A binder for this site on an actinomycete HIT family hydrolase (diadenosine tetraphosphate hydrolase) faced a mixed chemical problem. It had to cover leucine, isoleucine and proline side chains, accommodate the charges around them, and satisfy the backbone of a polar, glycine-rich stretch near the N-terminus. All structures and binding effects described here came from a prediction model, not from laboratory tests.

Target sequence: MSESETGRDTEGPGGTNGTESASETLFERIIAREIPADIVYETDTTLAFRDISPQASTHVLVVPKARHRTVADLAAADPGLLAEVVATAAKVAELEGLHDGYRIVFNTGPDAGQTVFHVHAHVLGGEQLGHFGRSSQ

Starting design, a 93-residue minibinder: MRIVKFEDGEAILQERNIGNAIVFVFKYNGRLYYILKKDGKYTAYVDYRDKSWSFELDEEQREEYERILDSEIDEEEVVRIVVERLDYVLSQQ

Backbone model:
């Protein structure tokens, strides 16, 4: 492979093509309205918005506005804020009409599918959810 | 639903209209990318090493690509460009 074909090292034609940045988490950008989201509910300390790749009829993410990496970190640092996140999740379930049940899930770490290290609760419902803990459920 | 082709695979774009913006989500190179299309700009976002990284291509910058390529680039190609450029940014970290 020729060096002249690796234009990525030269930032493309005519110099820099595009603007790059690194900042706070993806969810902090949503909280700040830099990235639009379908907001379901908001308090002074929490935000709830729809997952754009839903895994159930209702799939809403609830985040604290203050960044913590995982639910364990949040529980240790600010258990009151964790309670507010759970309360917002319950409010979301009410607003979404999930009277027959819902699931609140916190994924921690890559093996659990956490890809954004800003704690978030998944509110899942609106249909019969599958069992977990057994591979045949 | 549209498919974006990369050298080593394909990804399915999931799209949602939010106000005057369109948001796409897909996986590339083991990561989940979030692409915002608003006001003629395309911005890819990805979380990596406790930050969100972004690469934005506005209309003027896109026209520069088109001039050098001597052809128009369609939306699938714009999405590929911003994702690949952002992936390159991450490789420098």
């Amino acid at each position: 492979m020729s060096e002249s074909e690796t234009g990525r090292d030269t930032e493309g034609p005519g110099g820099t093509n595009g603007t790059e940045s690194a900042s706070e988490t993806l969810f902090e950008r949503i909280i700040a309205r830099e990235i639009p989201a379908d907001i379901v509910y908001e308090t002074d300390t929490t935000l709830a918005f729809r997952d754009i790749s839903p895994q159930a009829s209702t799939h809403v993410l609830v985040v604290p506005k203050a960044r913590h990496r995982t639910v364990a970190d949040l529980a240790a640092a600010d258990p009151g804020l964790l309670a507010e996140v759970v309360a917002t999740a319950a409010k979301v379930a009410e607003l979404e009409g999930l009277h027959d049940g819902y699931r609140i899930v916190f994924n921690t770490g890559p093996d659990a599918g956490q890809t954004v290290f800003h704690v978030h609760a998944h509110v899942l419902g609106g249909e019969q959810l599958g069992h977990f803990g057994r591979s045949s459920q | 639903m549209r498919i974006v082709k990369f050298e080593d695979g394909e990804a399915i774009l999931q799209e949602r209209n939010i106000g005057n913006a369109i948001v796409f989500v897909f996986k590339y190179n083991g990561r989940l990318y979030y692409i915002l299309k608003k006001d003629g700009k395309y911005t890819a976002y990805v979380d990596y090493r406790d930050k969100s990284w972004s690469f934005e291509l506005d209309e003027e910058q896109r026209e520069e690509y088109e001039r050098i390529l001597d052809s128009e680039i369609d939306e699938e190609e714009v999405v590929r460009i911003v994702v690949e450029r952002l992936d390159y940014v991450l490789s420098q970290q």

Edited residues always belong to the binder. Each mutant was made from and compared with the parent sequence, the best design so far, and its edits were carried forward only where stated.

## Mutant 1: Val23

Leucine was tried in place of Val23, which lay against target Pro36. Predicted affinity was about the same. The pose shifted and leucine reached target Ile35 and Ile52, while binder Tyr34 left Ile52, suggesting an even trade of hydrophobic contacts.

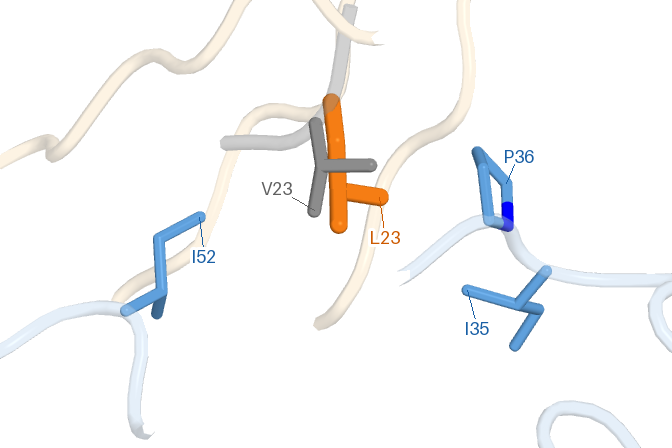
Leucine in place of Val23 near target Ile35, Pro36 and Ile52, with the old side chain gray, the new one orange and target residues blue. Only one of the repeated predictions is pictured each time, with dashes for its possible hydrogen bonds; the text counts only contacts that most of the models share.

## Mutant 2: Ser54

Lysine went in place of Ser54, which hydrogen-bonded to target Ser21 through backbone and side chain. The mutant ranked better and became the parent sequence. In a shifted pose, lysine formed a salt bridge with target Glu34, which binder Tyr45 also engaged. Pairing that carboxylate probably outweighed the lost serine bonds.

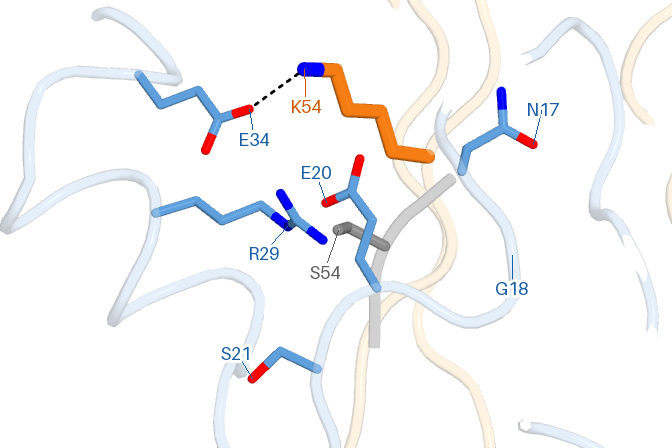
Lysine in place of Ser54, with target Glu20, Ser21, Arg29 and Glu34.

## Mutant 3: Ile18 and Asp50

This mutant had tryptophan in place of Ile18, which rested on target Pro36 and Ala37, and tyrosine in place of Asp50, which formed a salt bridge with target Arg69. Predicted affinity was far lower. Tryptophan kept the same partners, and tyrosine lay against target Arg69 and Phe117 without the charge pair. Either the bulk or the lost salt bridge could have been responsible.

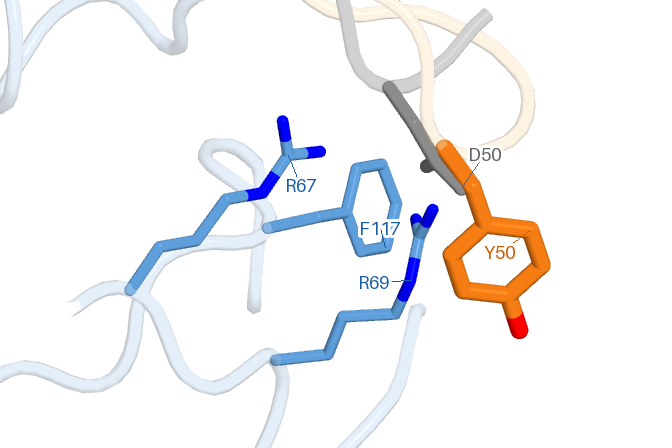
Tyrosine in place of Asp50, with target Arg67, Arg69 and Phe117.

## Mutant 4: Glu56

Aspartate was put in place of Glu56, which had no stable target contact in the parent sequence. The ranking hardly moved. A new backbone hydrogen bond to target Gly18 may have been offset by repulsion from nearby target Glu20.

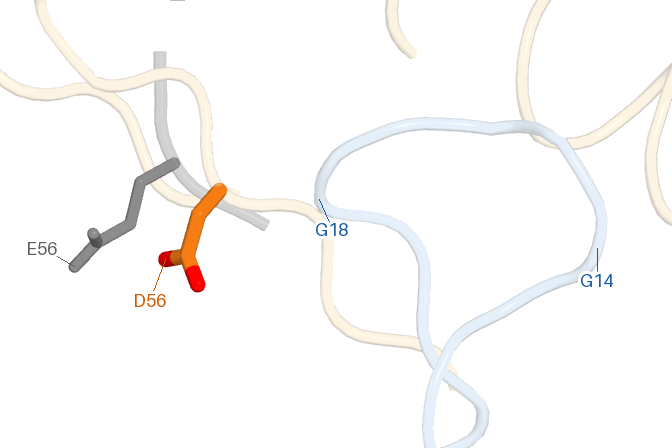
Aspartate in place of Glu56, with target Gly14 and Gly18.

## Mutant 5: Val25 and Arg85

Methionine went in place of both Val25, which touched target Ile52, and Arg85, which grazed target Glu11 to Pro13. The pair ranked worse. Met25 added target Leu26, while Met85 found no lasting partner. The pose moved and binder Asp47 came off Leu26, so the longer Met25 may have displaced existing packing.

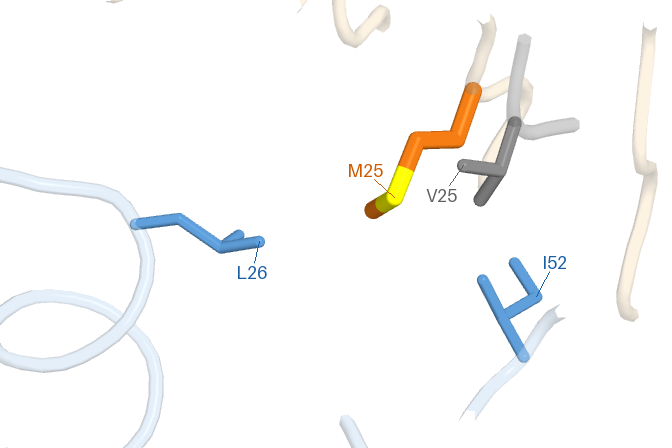
Methionine in place of Val25, with target Leu26 and Ile52.

## Mutant 6: Leu36, Asp47 and Trp53

The edits were glutamine in place of Leu36, serine in place of Asp47 and phenylalanine in place of Trp53, residues that touched target Pro36, Leu26 and Gly18, respectively. Predicted affinity was lower. In a shifted pose, glutamine still met Pro36, but the two smaller residues only brushed the target. Thinner, more polar packing was a plausible cause.

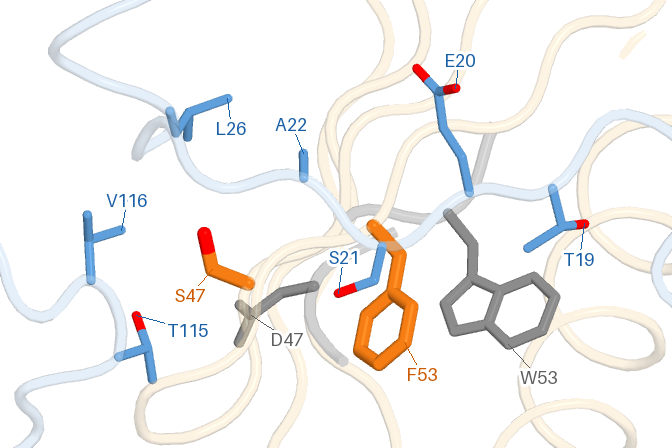
Phenylalanine in place of Trp53 and serine in place of Asp47, with target Glu20, Ser21, Ala22, Leu26 and Val116.

## Mutant 7: Ile18 and Val46

Tryptophan in place of Ile18, the partner of target Pro36 and Ala37, was combined with asparagine in place of Val46, which skimmed target Leu26. This ranked far worse, and the model could not place the binder reliably. Recurrence of the large loss cast suspicion on tryptophan, although it was never tested alone.

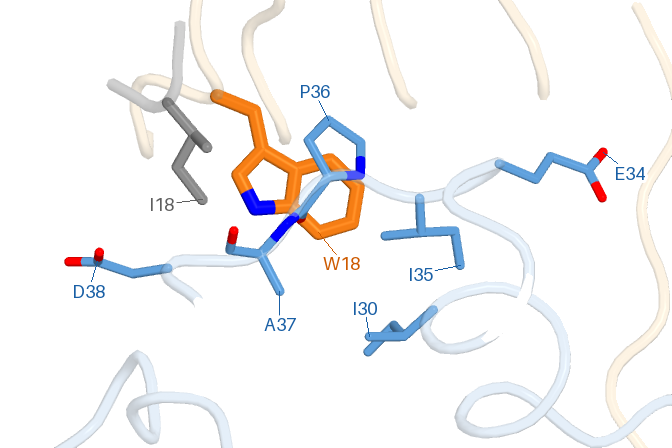
Tryptophan in place of Ile18, overlaid on the earlier pose, with target Ile35, Pro36, Ala37 and Asp38.

## Mutant 8: Ile18, Leu36 and Phe55

Methionine went in place of both Ile18 and Leu36, which shared target Pro36, and tryptophan in place of Phe55, which touched target Asn17. Predicted affinity came out lower. Both methionines kept Pro36, and tryptophan spread over target Gly14, Asn17 and Gly18, while binder Trp53 left Gly18. Flexible methionines may have fitted less snugly, but the contacts gave no clear explanation.

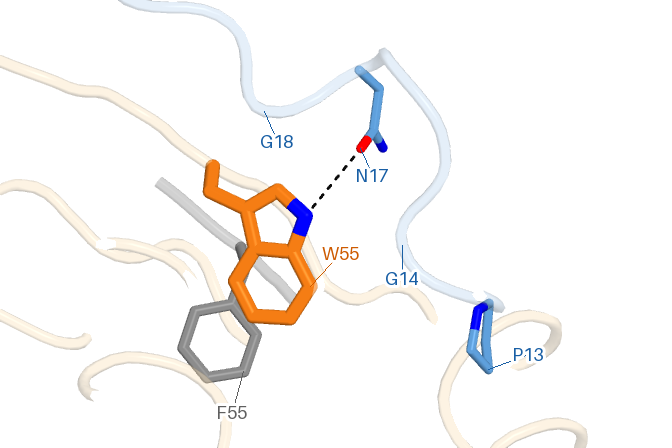
Tryptophan in place of Phe55, with target Pro13, Gly14, Asn17 and Gly18.

## Mutant 9: Lys51

Phenylalanine was tried in place of Lys51, which lightly touched target Ser21, Ala22 and Glu24. It ranked worse. The pose shifted and the ring found no consistent partner. A positive charge probably suited this polar, acidic stretch better.

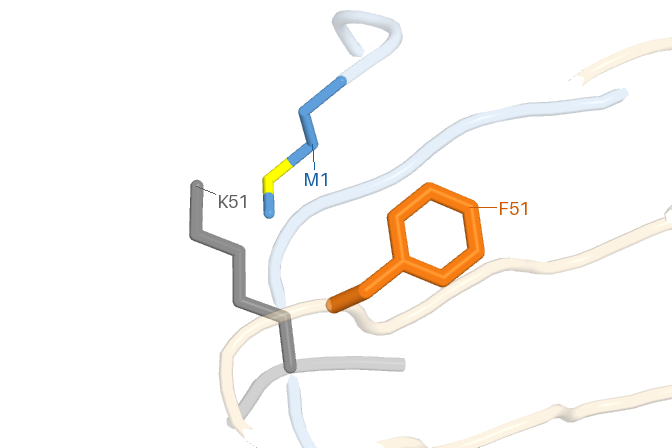
Phenylalanine in place of Lys51, with the old binder overlaid on the new pose and target Met1 drawn.

## Mutant 10: Ala21 and Lys38

Aspartate went in place of Ala21, which grazed target Pro36, and arginine in place of Lys38, which had no regular contact. Predicted affinity was higher, and both edits entered the parent sequence. Aspartate settled against Pro36, and arginine just reached target Glu34 and Pro36. Fuller coverage of this loop may have helped, though neither edit was isolated.

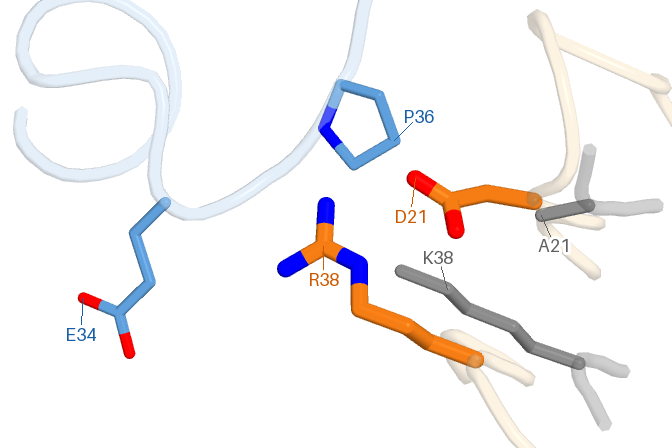
Aspartate in place of Ala21 and arginine in place of Lys38, with target Glu34 and Pro36.

## Mutant 11: Leu32 and Leu36

This mutant carried glutamine in place of Leu32, which contacted target Leu26, and valine in place of Leu36, which contacted target Pro36. It ranked worse. Valine touched both target Ile35 and Pro36, but glutamine lost Leu26 and binder Tyr34 left Ile35, suggesting a net loss of hydrophobic cover.

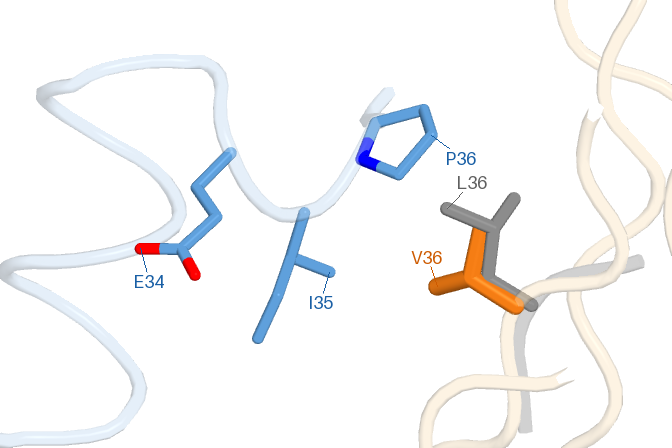
Valine in place of Leu36, with target Glu34, Ile35 and Pro36.

## Mutant 12: Gln14 and Phe55

Tyrosine went in place of Gln14, which touched target Ser53, and serine in place of Phe55, which covered target Thr16 and Gly18. Predicted affinity was much lower. In a shifted pose, tyrosine added target Ile52, whereas serine barely reached target Asn17. Removing the phenyl ring may have loosened the N-terminal stretch, though tyrosine could also have contributed.

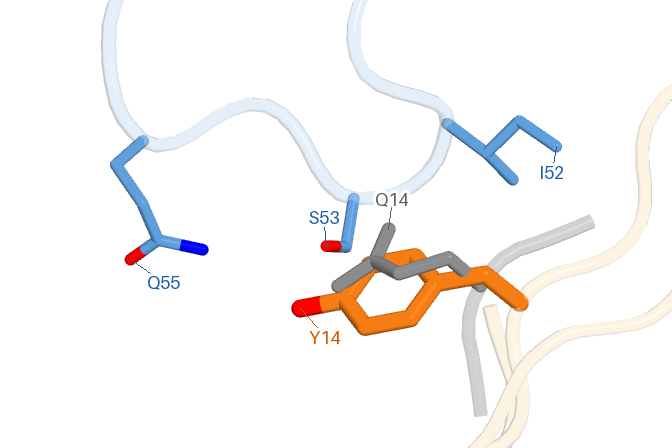
Tyrosine in place of Gln14, with the old binder overlaid on the new pose and target Ile52, Ser53 and Gln55 drawn.

## Mutant 13: Glu7, Ile18 and Gln93

The edits were lysine in place of Glu7, which had no steady partner; valine in place of Ile18, on target Pro36 and Ala37; and leucine in place of Gln93, which hydrogen-bonded to target Glu20. The mutant ranked far worse. Lysine stayed unengaged, valine kept both partners and leucine lost the hydrogen bond. These modest changes did not account for so large a drop.

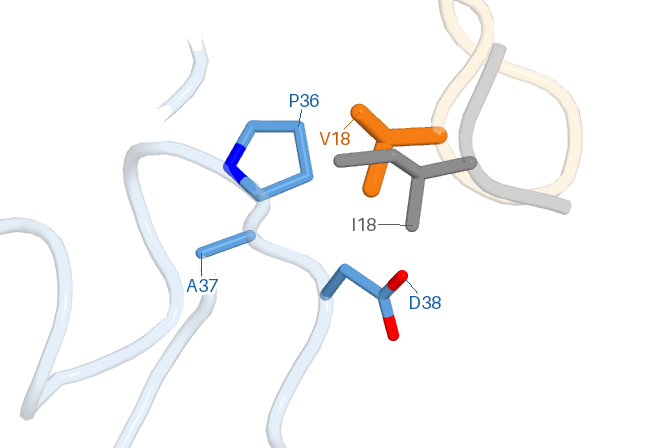
Valine in place of Ile18, with target Pro36, Ala37 and Asp38.

## Mutant 14: Leu32

Glutamine in place of Leu32, a partner of target Leu26, was tested alone. Predicted affinity was lower. The Leu26 contact vanished and binder Tyr34 again left target Ile35. An amide apparently could not replace leucine's packing, which could explain mutant 11 without blaming valine.

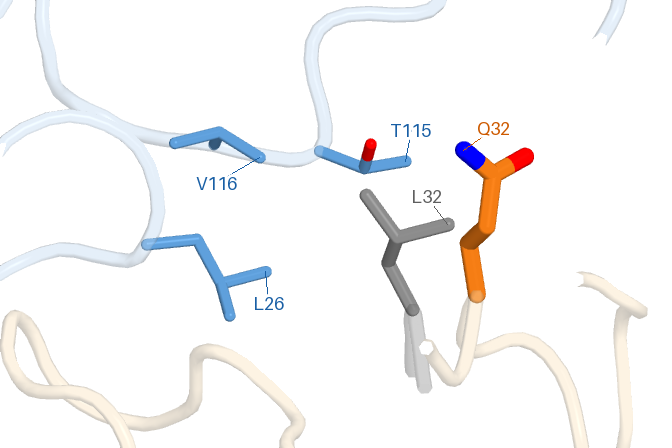
Glutamine in place of Leu32, with target Leu26, Thr115 and Val116.

## Mutant 15: Leu36, Tyr45 and Asp47

Valine went in place of Leu36, on target Pro36, and phenylalanine in place of both Tyr45 and Asp47. Tyr45 had touched target Leu26, Arg29 and Ile35 and hydrogen-bonded to Glu34; Asp47 had touched target Thr25 and bonded to the Leu26 backbone. The combination ranked better and became the parent sequence.

The pose shifted, with Val36 on target Ile35 and Pro36, Phe45 on target Arg29, Glu34 and Ile35, and Phe47 spanning target Thr25, Leu26, Arg29 and Ile35. Nonpolar cover probably repaid the lost hydrogen bonds, but no single edit could be credited.

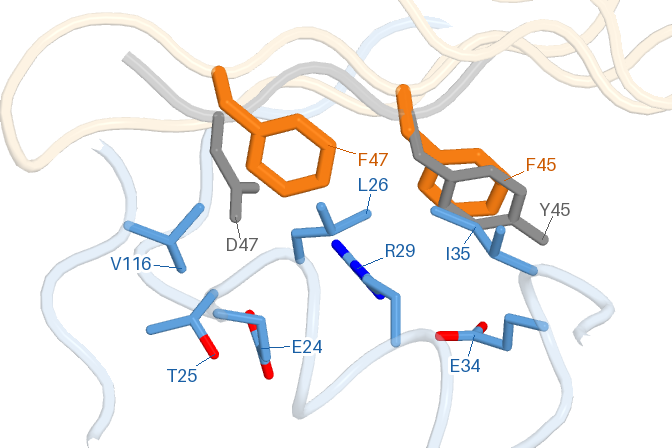
Phenylalanine in place of Asp47 and Tyr45, with target Thr25, Leu26, Arg29, Glu34 and Ile35.

## Mutant 16: Lys27

Glutamate was tried in place of Lys27, which had no persistent target contact. Predicted affinity was essentially unchanged. Glutamate also found no partner, so the charge reversal was probably too remote to matter.

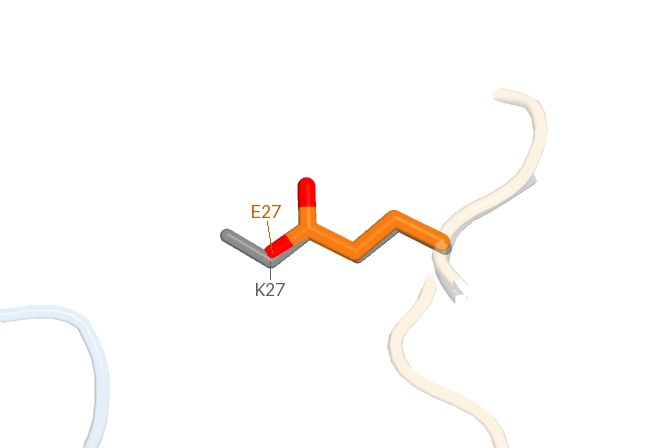
Glutamate in place of Lys27, with no target residue close enough to draw.

## What the predictions favored

The best design was mutant 15, carrying Asp21, Val36, Arg38, Phe45, Phe47 and Lys54. It ranked far better than the start, with a confidently modelled interface.

Final sequence: MRIVKFEDGEAILQERNIGNDIVFVFKYNGRLYYIVKRDGKYTAFVFYRDKSWKFELDEEQREEYERILDSEIDEEEVVRIVVERLDYVLSQQ

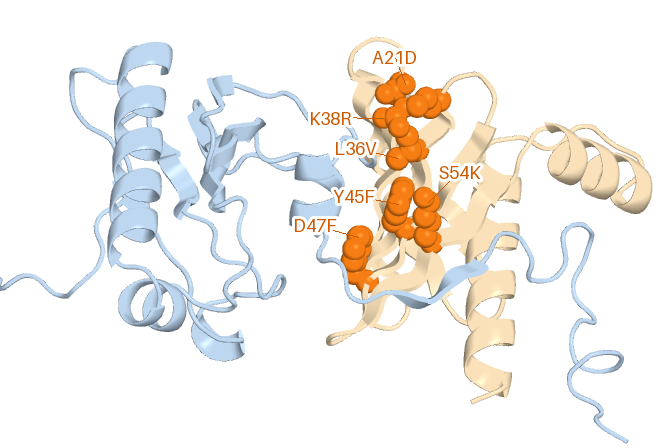
The final complex, with the target pale blue, the binder pale orange and side chains that differ from the start as orange spheres.

The predictions favored a nonpolar center: binder Tyr34, Phe45 and Phe47 over the patch around target Leu26 and Ile35, and branched Ile18, Val23, Val25 and Val36 across target Pro36 and Ile52. Around it, they favored binder Lys54 paired with target Glu34, Asp50 with target Arg69, and Arg38 bonded to the backbone of target Arg33 and Glu34. Binder residues 52 to 56 supplied backbone pairing and aromatic cover for the target's N-terminal stretch.

The clearest edits to avoid were glutamine in place of Leu32 and phenylalanine in place of Lys51, each of which lowered predicted affinity alone. Every mutant that replaced Ile18 or Phe55 also ranked worse, always alongside other edits, so the predictions tentatively favored keeping both.